# Mutating a minibinder against a MaoC dehydratase-like protein

The target, a MaoC dehydratase-like protein from Nocardiaceae: MTTSLAELSPDLAGRELPGDHTTVTEYESRIADHALLRPSDDRTQAHSLWFLVIALRGMGISVEELCTLAHKRPQDTLLFGTCEIEQRHPLEVGSTYRTTATITDTGRRTTRDGSVLDSVTVVVTVFDDTERDMGSVESVYLFKRGRE

The starting 68-residue minibinder: MRIRARVDRPLTPREAIRRLREARARDGPDSEETIAYQVLILQHLFAGPRGDPGDDPSVRDLYRLLYS

Folding the sequences together gives this model.
Amino acid sequence: MTTSLAELSPDLAGRELPGDHTTVTEYESRIADHALLRPSDDRTQAHSLWFLVIALRGMGISVEELCTLAHKRPQDTLLFGTCEIEQRHPLEVGSTYRTTATITDTGRRTTRDGSVLDSVTVVVTVFDDTERDMGSVESVYLFKRGRE
Amino acid sequence: MRIRARVDRPLTPREAIRRLREARARDGPDSEETIAYQVLILQHLFAGPRGDPGDDPSVRDLYRLLYS
Repeated sequence: MTTSLAELSPDLAGRELPGDHTTVTEYESRIADHALLRPSDDRTQAHSLWFLVIALRGMGISVEELCTLAHKRPQDTLLFGTCEIEQRHPLEVGSTYRTTATITDTGRRTTRDGSVLDSVTVVVTVFDDTERDMGSVESVYLFKRGRE
Repeated sequence: MRIRARVDRPLTPREAIRRLREARARDGPDSEETIAYQVLILQHLFAGPRGDPGDDPSVRDLYRLLYS
């Protein structure tokens, strides 16, 4: 039976995603530093916003696959909500980091205009090659449900 | 250290770079608005295949604008 609105699967919260390994390459680090107007830098340490890049790549699934898990329909709109980074240690250029990723929460609310807004919260945790916890990123992905 | 950002879309790469420069000059490198534009620029640069900006024309345009 098809409902008039997409519905999140009840088992999404708590679901572990595959995770991944991400290397902070010197090439991409130079691009990022330039883009971020990094004025004077320790060329051995990556910009702190590399946690965001690692989290974007470190779920082990694509944004399209995340949309599929959230049952996004063509009339629905993906919106990026908040992103919170907790850095515990600096990241090093040239290093490879292992990530774990979990959907930690889901939700549904109705906006002021009567639209349904679904949320999927993903936490990516970043580990170095000695399994030290380098930090984590909490990202809230929003799905504004469109009308049939 | 905690960084919080809200991501707004869409902006062209040129407009995002311009707004980053303005926000940084006005509010400093650690302001919420500066960080939000930095996040937006990184999403433009790294939205493509893993670790490879490759042949994506919109990523190449942003890279070219940043180095021109």

The site combines a strand edge, around target Phe80 to Gln87, with a largely hydrophobic helical surface including target Ala32, Leu36, Leu49 and Val53. The binder pairs its N-terminal strand with that edge and rests its helices on the adjoining surface. Residues belong to the binder unless identified as the target's.

Nothing here is measured experimentally: every structure and binding effect is a computational prediction.

## Trial 1: p.Leu20Asn + p.Ile41Arg + p.Leu42Ile

Problem: What do these mutations in the first two helices do to the starting design?

Solution: Predicted binding is about unchanged, so the starting design remains the running best. Asn20 loses leucine's contacts with target Leu36 and Leu37, while Arg41, like isoleucine, only grazes target Ala35. Ile42 keeps target Leu36 and Leu52 but loses Ala32, Leu49 and Val53. The pose shifts, and new contacts, including His44 against target Phe80, may compensate.

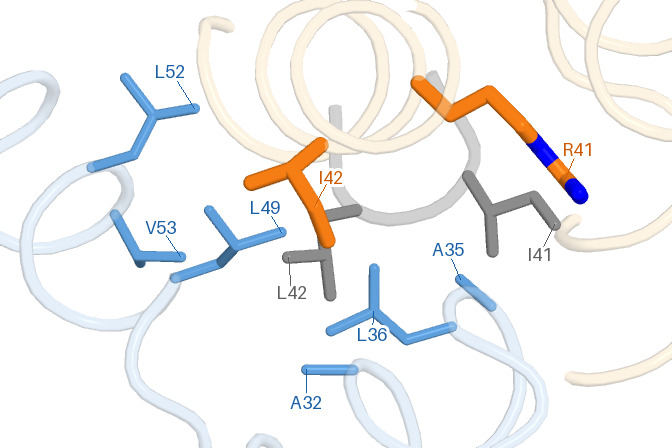
p.Leu42Ile and p.Ile41Arg near target Ala35, Leu36 and Leu52, with old side chains gray, new ones orange and target residues blue. Only one of the repeated predictions is pictured each time, with dashes for its possible hydrogen bonds; the text goes by what most predictions agree on, which may be fewer bonds.

## Trial 2: p.Arg9Gln + p.Leu42Asn + p.Pro53Leu + p.Tyr63Met

Problem: How does the binder fare with mutations in its loops and helices 2 and 3?

Solution: It is a far poorer predicted binder, with no reliable placement on the target. Arg9 and Pro53 have no steady contacts to lose, whereas Tyr63 touches target Ile31. Putting polar asparagine into Leu42's hydrophobic surroundings is a plausible cause.

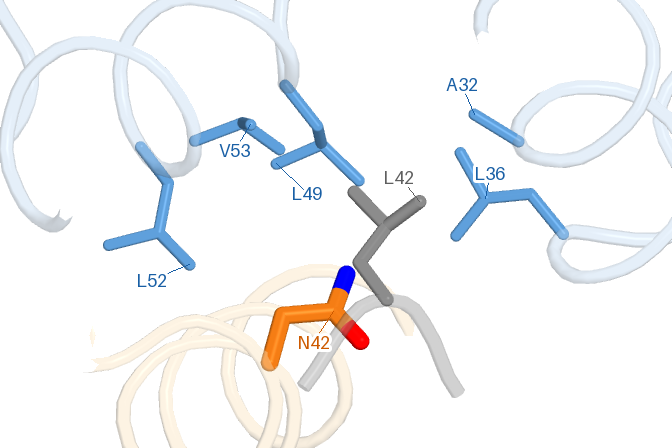
p.Leu42Asn among target Ala32, Leu36, Leu49, Leu52 and Val53.

## Trial 3: p.Arg9Lys + p.Val39Ile

Problem: What follows from conservative mutations in the first loop and helix 2?

Solution: The variant scores about level with the running best and is not kept. Neither residue at position 9 makes steady contact, and Ile39 meets target Leu49 and Leu52 just as valine does.

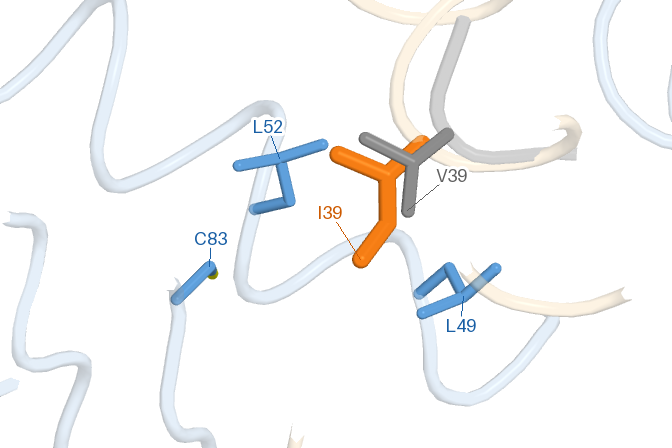
p.Val39Ile beside target Leu49, Leu52 and Cys83.

## Trial 4: p.Ala5Gly + p.Gln43Asp

Problem: What if the strand gains a glycine and helix 2 an aspartate?

Solution: The pair is predicted to diminish binding greatly, leaving the pose uncertain. Ala5 pairs with the backbone of target Cys83, and flexible glycine may loosen that pairing. Gln43 brushes target Leu56, an unlikely partner for a charge.

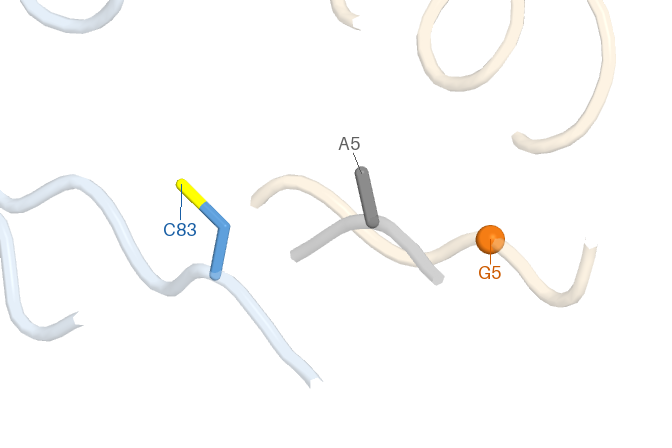
p.Ala5Gly near target Cys83, with the variant overlaid on the earlier pose.

## Trial 5: p.Ile3Leu + p.Leu42Phe + p.Leu45Ile

Problem: How do hydrophobic swaps in the strand and helix 2 compare with the originals?

Solution: They score below the running best, and no dependable pose emerges. Originally, Ile3 contacts target Leu49 and Ile85, Leu45 meets target Ile31, and Leu42 nestles between the target's helices. Since all stay hydrophobic, shape probably matters.

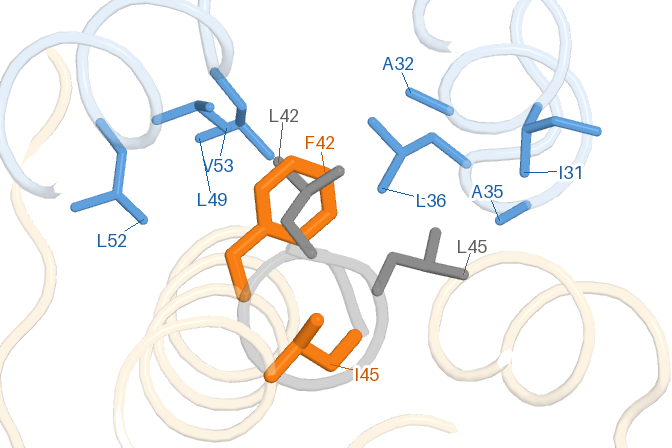
p.Leu42Phe and p.Leu45Ile near target Ile31, Leu36 and Leu49.

## Trial 6: p.Arg2Val + p.Leu42Lys

Problem: What happens when a positive charge leaves the strand and another enters helix 2?

Solution: Predicted binding falls sharply, and the binder cannot be placed with confidence. Valine cannot form Arg2's salt bridge to target Glu84, and Lys42 would bring a charge into a hydrophobic patch. Either could be responsible.

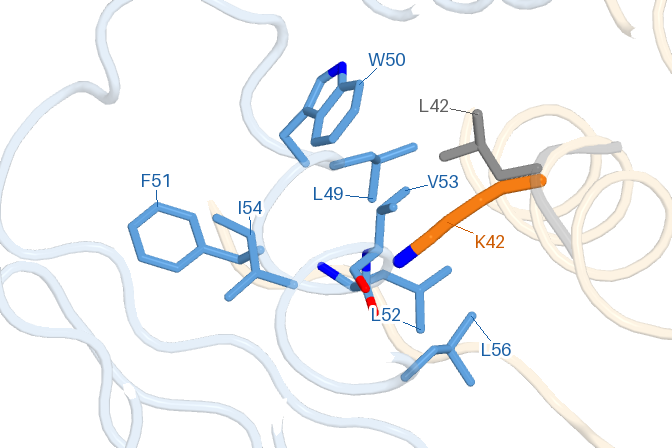
p.Leu42Lys near target Leu49, Leu52 and Val53, with the variant overlaid on the earlier pose.

## Trial 7: p.Phe46Leu + p.Gly51Arg + p.Ser58Asp + p.Tyr67Phe

Problem: How does the design respond to mutations from helix 2 onward?

Solution: It scores far below the running best, without a trustworthy pose. Phe46 spans target Glu28, Ala32, Val53 and Arg57, a surface leucine may cover less well. Gly51 skims target Glu28 and Arg57, Tyr67 touches target His34, and Ser58 has no steady partner.

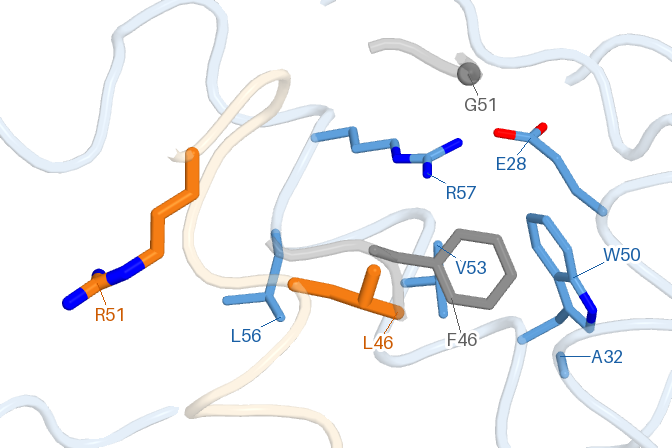
p.Phe46Leu and p.Gly51Arg near target Glu28, Val53 and Arg57.

## Trial 8: p.Ala5Ser + p.Leu65Gly

Problem: What do a serine in the strand and a glycine in helix 3 do?

Solution: They give a better predicted binder, which becomes the running best. Ser5 trades alanine's pairing with target Cys83 for a hydrogen bond to the target's Phe80 backbone and contact with its Gly81. The strand slides along, so Met1 now pairs with target Ile85 and Ile3 with target Cys83. Position 65 makes no steady contact either way, suggesting, without proving, that serine matters more.

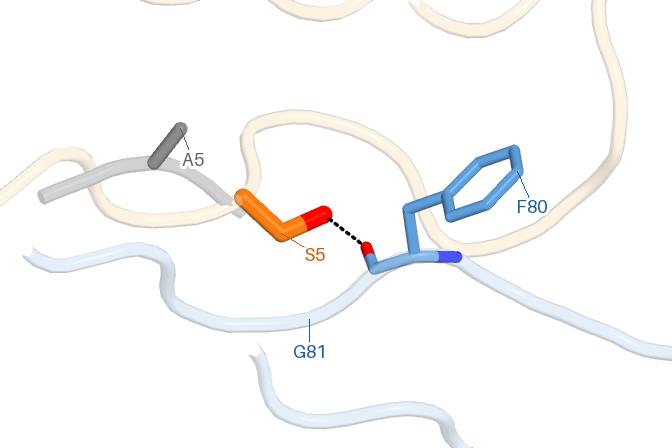
p.Ala5Ser beside target Phe80 and Gly81, with the old binder overlaid on the new pose.

## Trial 9: p.Pro10Glu + p.Arg50Pro + p.Leu66Gly + p.Tyr67Leu

Problem: What comes of mutating two loops and the end of helix 3?

Solution: The set is predicted to boost binding greatly and is carried forward. Glu10 keeps proline's contact with target Leu79, drops target Thr77 and adds a salt bridge to target Lys144. Pro50 settles against target Arg57, which arginine only skimmed, perhaps also relieving charge repulsion. Gly66 largely releases target His34, while Leu67 reaches target Tyr27 and Ile31, where tyrosine had no steady contact by this stage. The strand's shifted pairings disappear. No single mutation can take the credit.

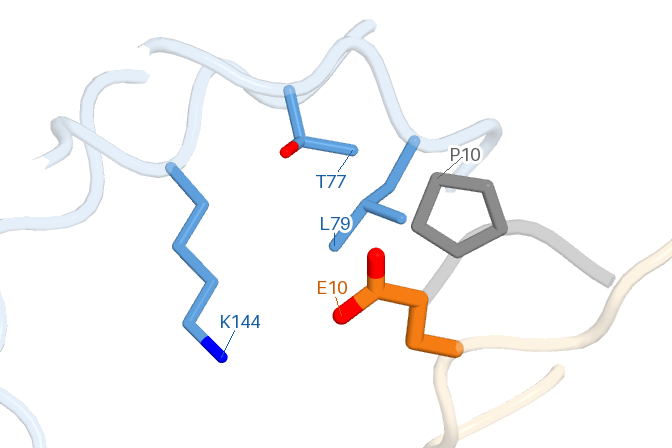
p.Pro10Glu near target Thr77, Leu79 and Lys144, with the old binder overlaid on the new pose.

## Trial 10: p.Glu10Val + p.Leu42Trp + p.Leu45Thr + p.Phe46Asn

Problem: What if position 10 changes again, along with much of helix 2's inner face?

Solution: The result is a much poorer predicted binder whose pose is unresolved. Valine cannot bridge to target Lys144, tryptophan may crowd Leu42's space, and asparagine lacks Phe46's broad nonpolar face. Leu45, only grazing target Ala35, has less to lose.

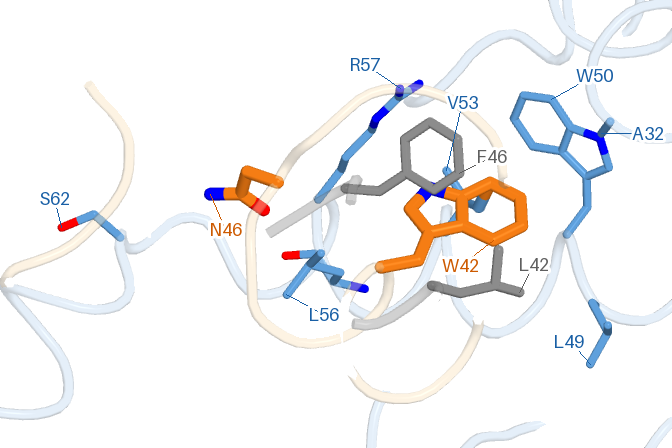
p.Leu42Trp and p.Phe46Asn near target Ala32, Leu49, Val53 and Arg57.

## Trial 11: p.Glu15Gln + p.Gln38Ala + p.Gln43Phe

Problem: How do these mutations in helices 1 and 2 fare?

Solution: The variant scores above the running best and replaces it. Phe43 loses glutamine's contact with target Leu52 but keeps target Leu56 and Phe80, nonpolar neighbors that plausibly suit a ring. Ala38 still touches target Leu36, and position 15 stays out of steady contact. Val7 and Asp8 also gain backbone hydrogen bonds to target Gly81 and Phe80, respectively, extending the strand pairing.

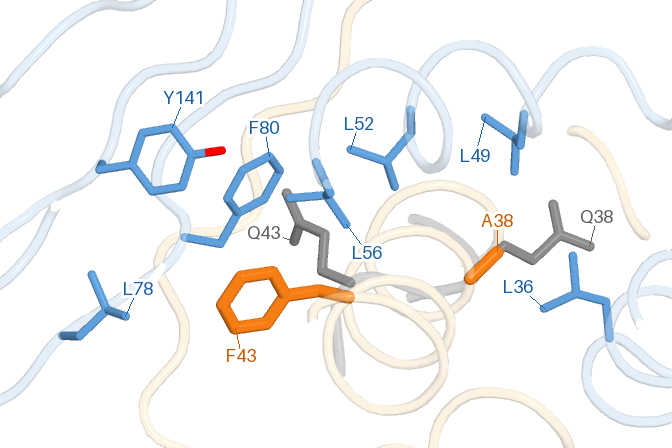
p.Gln43Phe and p.Gln38Ala near target Leu36, Leu56 and Phe80.

## Trial 12: p.Asp8Phe + p.Phe43Gln + p.Leu62Ile + p.Gly65Ala

Problem: What happens when Gln43 returns alongside loop and helix 3 mutations?

Solution: This combination is predicted to diminish binding. Phe8 loses aspartate's backbone bonds to target Phe80 and Gly81, and Val7 lets go too. Gln43 exchanges target Leu56 for Leu52, Ile62 eases off target Ala35, and position 65 still just brushes target His34. The shortened pairing may matter as much as the missing ring.

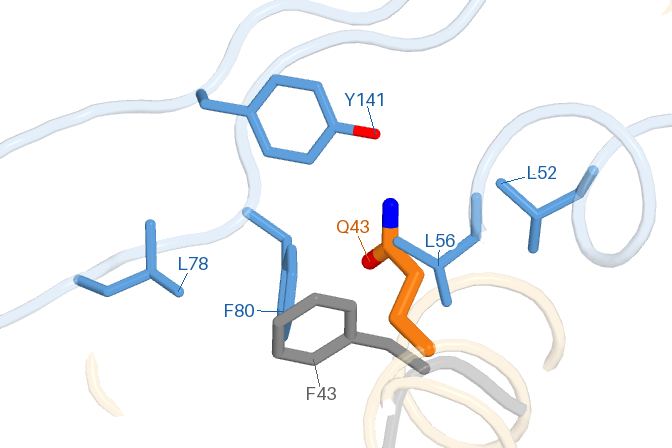
p.Phe43Gln near target Leu52, Leu56 and Phe80.

## Trial 13: p.Met1Arg + p.Ala47Asp

Problem: What do charges at the N-terminus and just after helix 2 do?

Solution: They make a poorer predicted binder. Arg1 loses methionine's backbone pairing with target Gln87, and farther along, Asp8's backbone bonds vanish too. Asp47, like alanine, only grazes target Leu56. A disturbed strand is the likelier explanation.

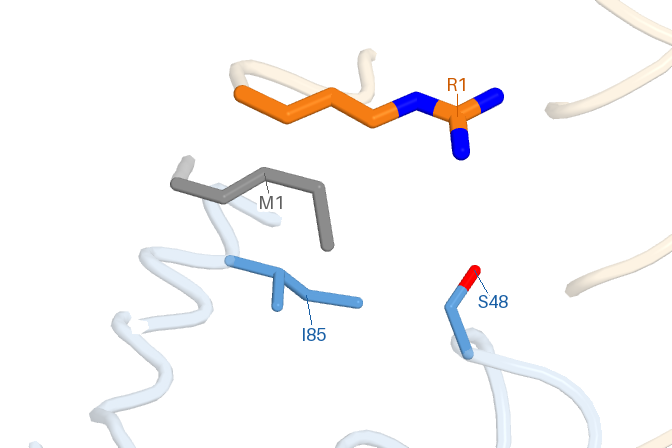
p.Met1Arg near target Ser48 and Ile85, with the old binder overlaid on the new pose.

## Trial 14: p.Met1His + p.Arg4Gln + p.Ser5Asp + p.Phe46Gln

Problem: How does a rewritten strand perform with glutamine in helix 2?

Solution: It scores far below the running best. The pose shifts: His1 bonds to target Glu84 in place of Gln87, Gln4 loses target Glu84, and Asp5 loses the pairing with target Cys83 that Ser5 has by now adopted. Gln46 retains only target Arg57 from phenylalanine's broad footprint. Both halves of the interface appear to suffer.

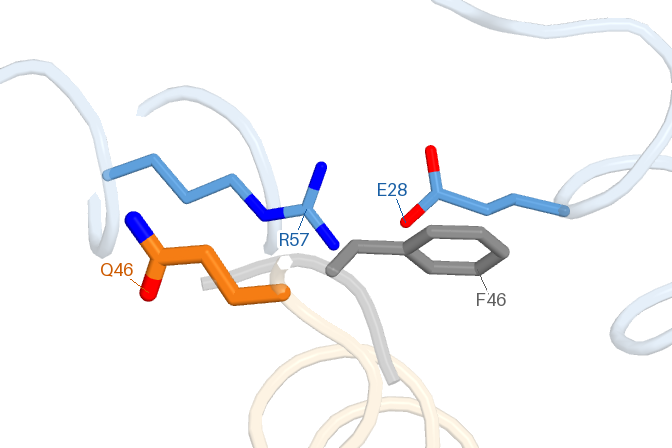
p.Phe46Gln near target Glu28 and Arg57, with the old binder overlaid on the new pose.

## Trial 15: p.Arg24Tyr + p.Leu42Ile + p.Phe46Leu + p.Pro50Arg

Problem: What do previously seen residues at 42, 46 and 50 do alongside tyrosine in helix 1?

Solution: Predicted binding drops steeply, with no convincing pose. The mutations replace Arg24, which hydrogen-bonds to the target's Leu37 backbone, and Pro50, which rests against target Arg57. Ile42 is tolerated in trial 1, so suspicion falls more on these and on losing Phe46's ring.

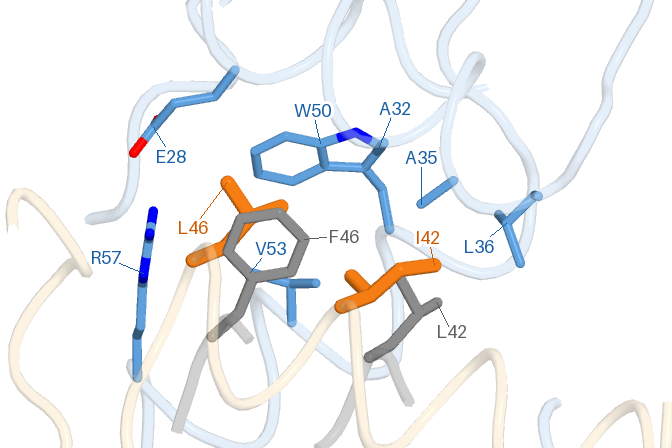
p.Phe46Leu and p.Leu42Ile near target Ala32, Leu36, Val53 and Arg57.

## Trial 16: p.Arg24Phe + p.Ile41Trp + p.Phe43Tyr + p.Tyr63Trp

Problem: How does the binder take to new aromatic side chains across its helices?

Solution: It becomes a far poorer predicted binder, and its placement is unclear. Phe24 cannot reproduce arginine's side-chain hydrogen bond, and Trp63 lacks the hydroxyl of Tyr63, which now bonds to target Glu28. Trp41 adds bulk near target Ala35, and Tyr43 a polar group near target Leu56 and Phe80. Any could contribute.

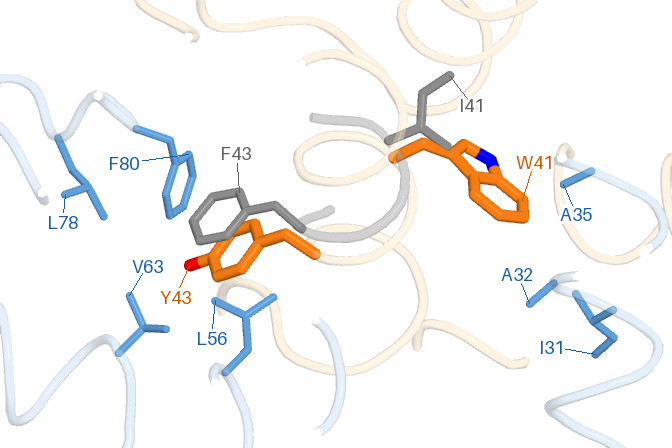
p.Phe43Tyr and p.Ile41Trp near target Ala35, Leu56 and Phe80.

## Trial 17: p.Arg2Glu + p.Val7Thr + p.Leu20Glu + p.Gly48Tyr

Problem: What follows from reversing a strand charge while mutating helix 1 and two loops?

Solution: The variant scores below the running best. Arg2's salt bridges to target Glu84 and Glu86 give way to likely repulsion. Thr7 keeps its backbone bond to target Gly81 but loses target Phe80, and Glu20 leaves target Leu36. Tyr48 trades glycine's bond to target Arg57 for contact with target Val63 and Glu64, apparently too little compensation.

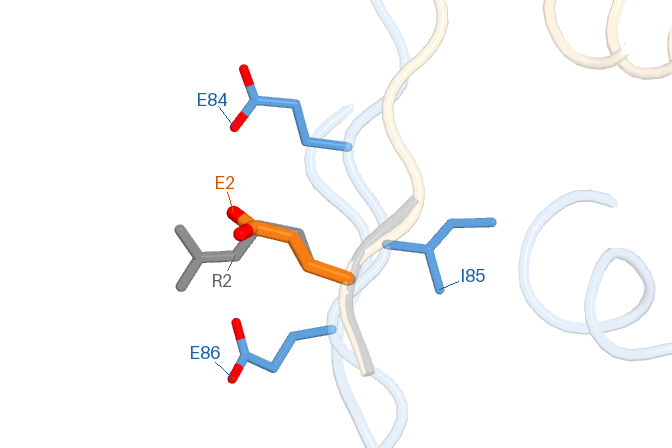
p.Arg2Glu beside target Glu84, Ile85 and Glu86.

## Trial 18: p.Asp8Glu + p.Leu62Tyr + p.Tyr63Phe + p.Gly66Gln

Problem: What do a longer acid at position 8 and a revised helix 3 do?

Solution: Together they are predicted to diminish binding greatly. Glu8 keeps its backbone bonds and even adds a salt bridge to target Arg109. Tyr62 moves from target Ala35 to His34, which Gln66 also contacts. However, Phe63 loses the hydrogen bond to target Glu28, and Phe46 and Gly48 lose theirs to target Arg57. These losses may outweigh the gains, though the contacts do not fully explain so large a drop.

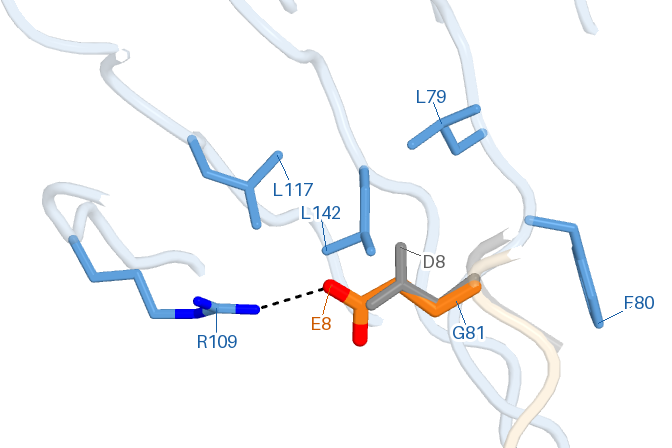
p.Asp8Glu near target Phe80, Gly81, Arg109 and Leu142.

## The resulting design

The overall best comes from trial 11 and carries the mutations of trials 8, 9 and 11. It is a far better predicted binder than the start, with a confidently modelled interface.

Its sequence: MRIRSRVDRELTPRQAIRRLREARARDGPDSEETIAYAVLILFHLFAGPPGDPGDDPSVRDLYRGGLS

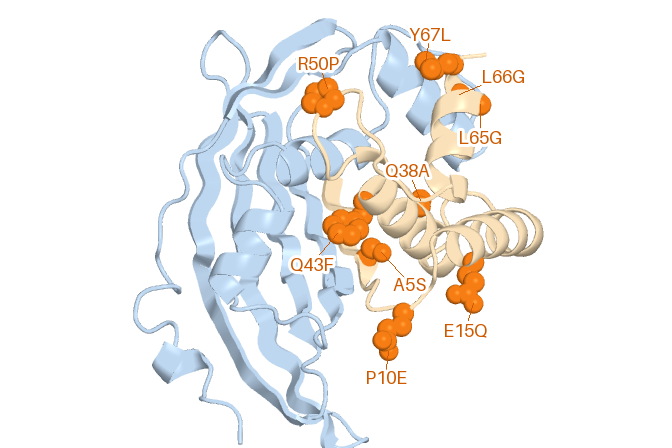
The final complex, with the target pale blue, the binder pale orange and side chains that differ from the start as orange spheres.

## What this target wants from a binder

Because mutations come in groups, individual preferences remain inferences. The predictions favor extended backbone pairing, from Met1 at target Gln87 through Ile3 and a small, uncharged Ser5 to Val7 and Asp8 at target Gly81 and Phe80. They also favor complementary charges along that edge: positive Arg2 facing target Glu84 and Glu86, and negative Glu10 facing target Lys144.

On the helical surface, they favor a medium aliphatic side chain at 42, preferably leucine, with phenylalanine at 46 and probably 43. Around the rim, Arg24 and Tyr63 supply hydrogen bonds, Pro50 meets target Arg57, and hydrophobic Leu67 covers target Tyr27 and Ile31.

The predictions disfavor designs that put polar, charged or aromatic residues at 42, replace Phe46 or Tyr63, place an acid at 2, or shorten the strand pairing.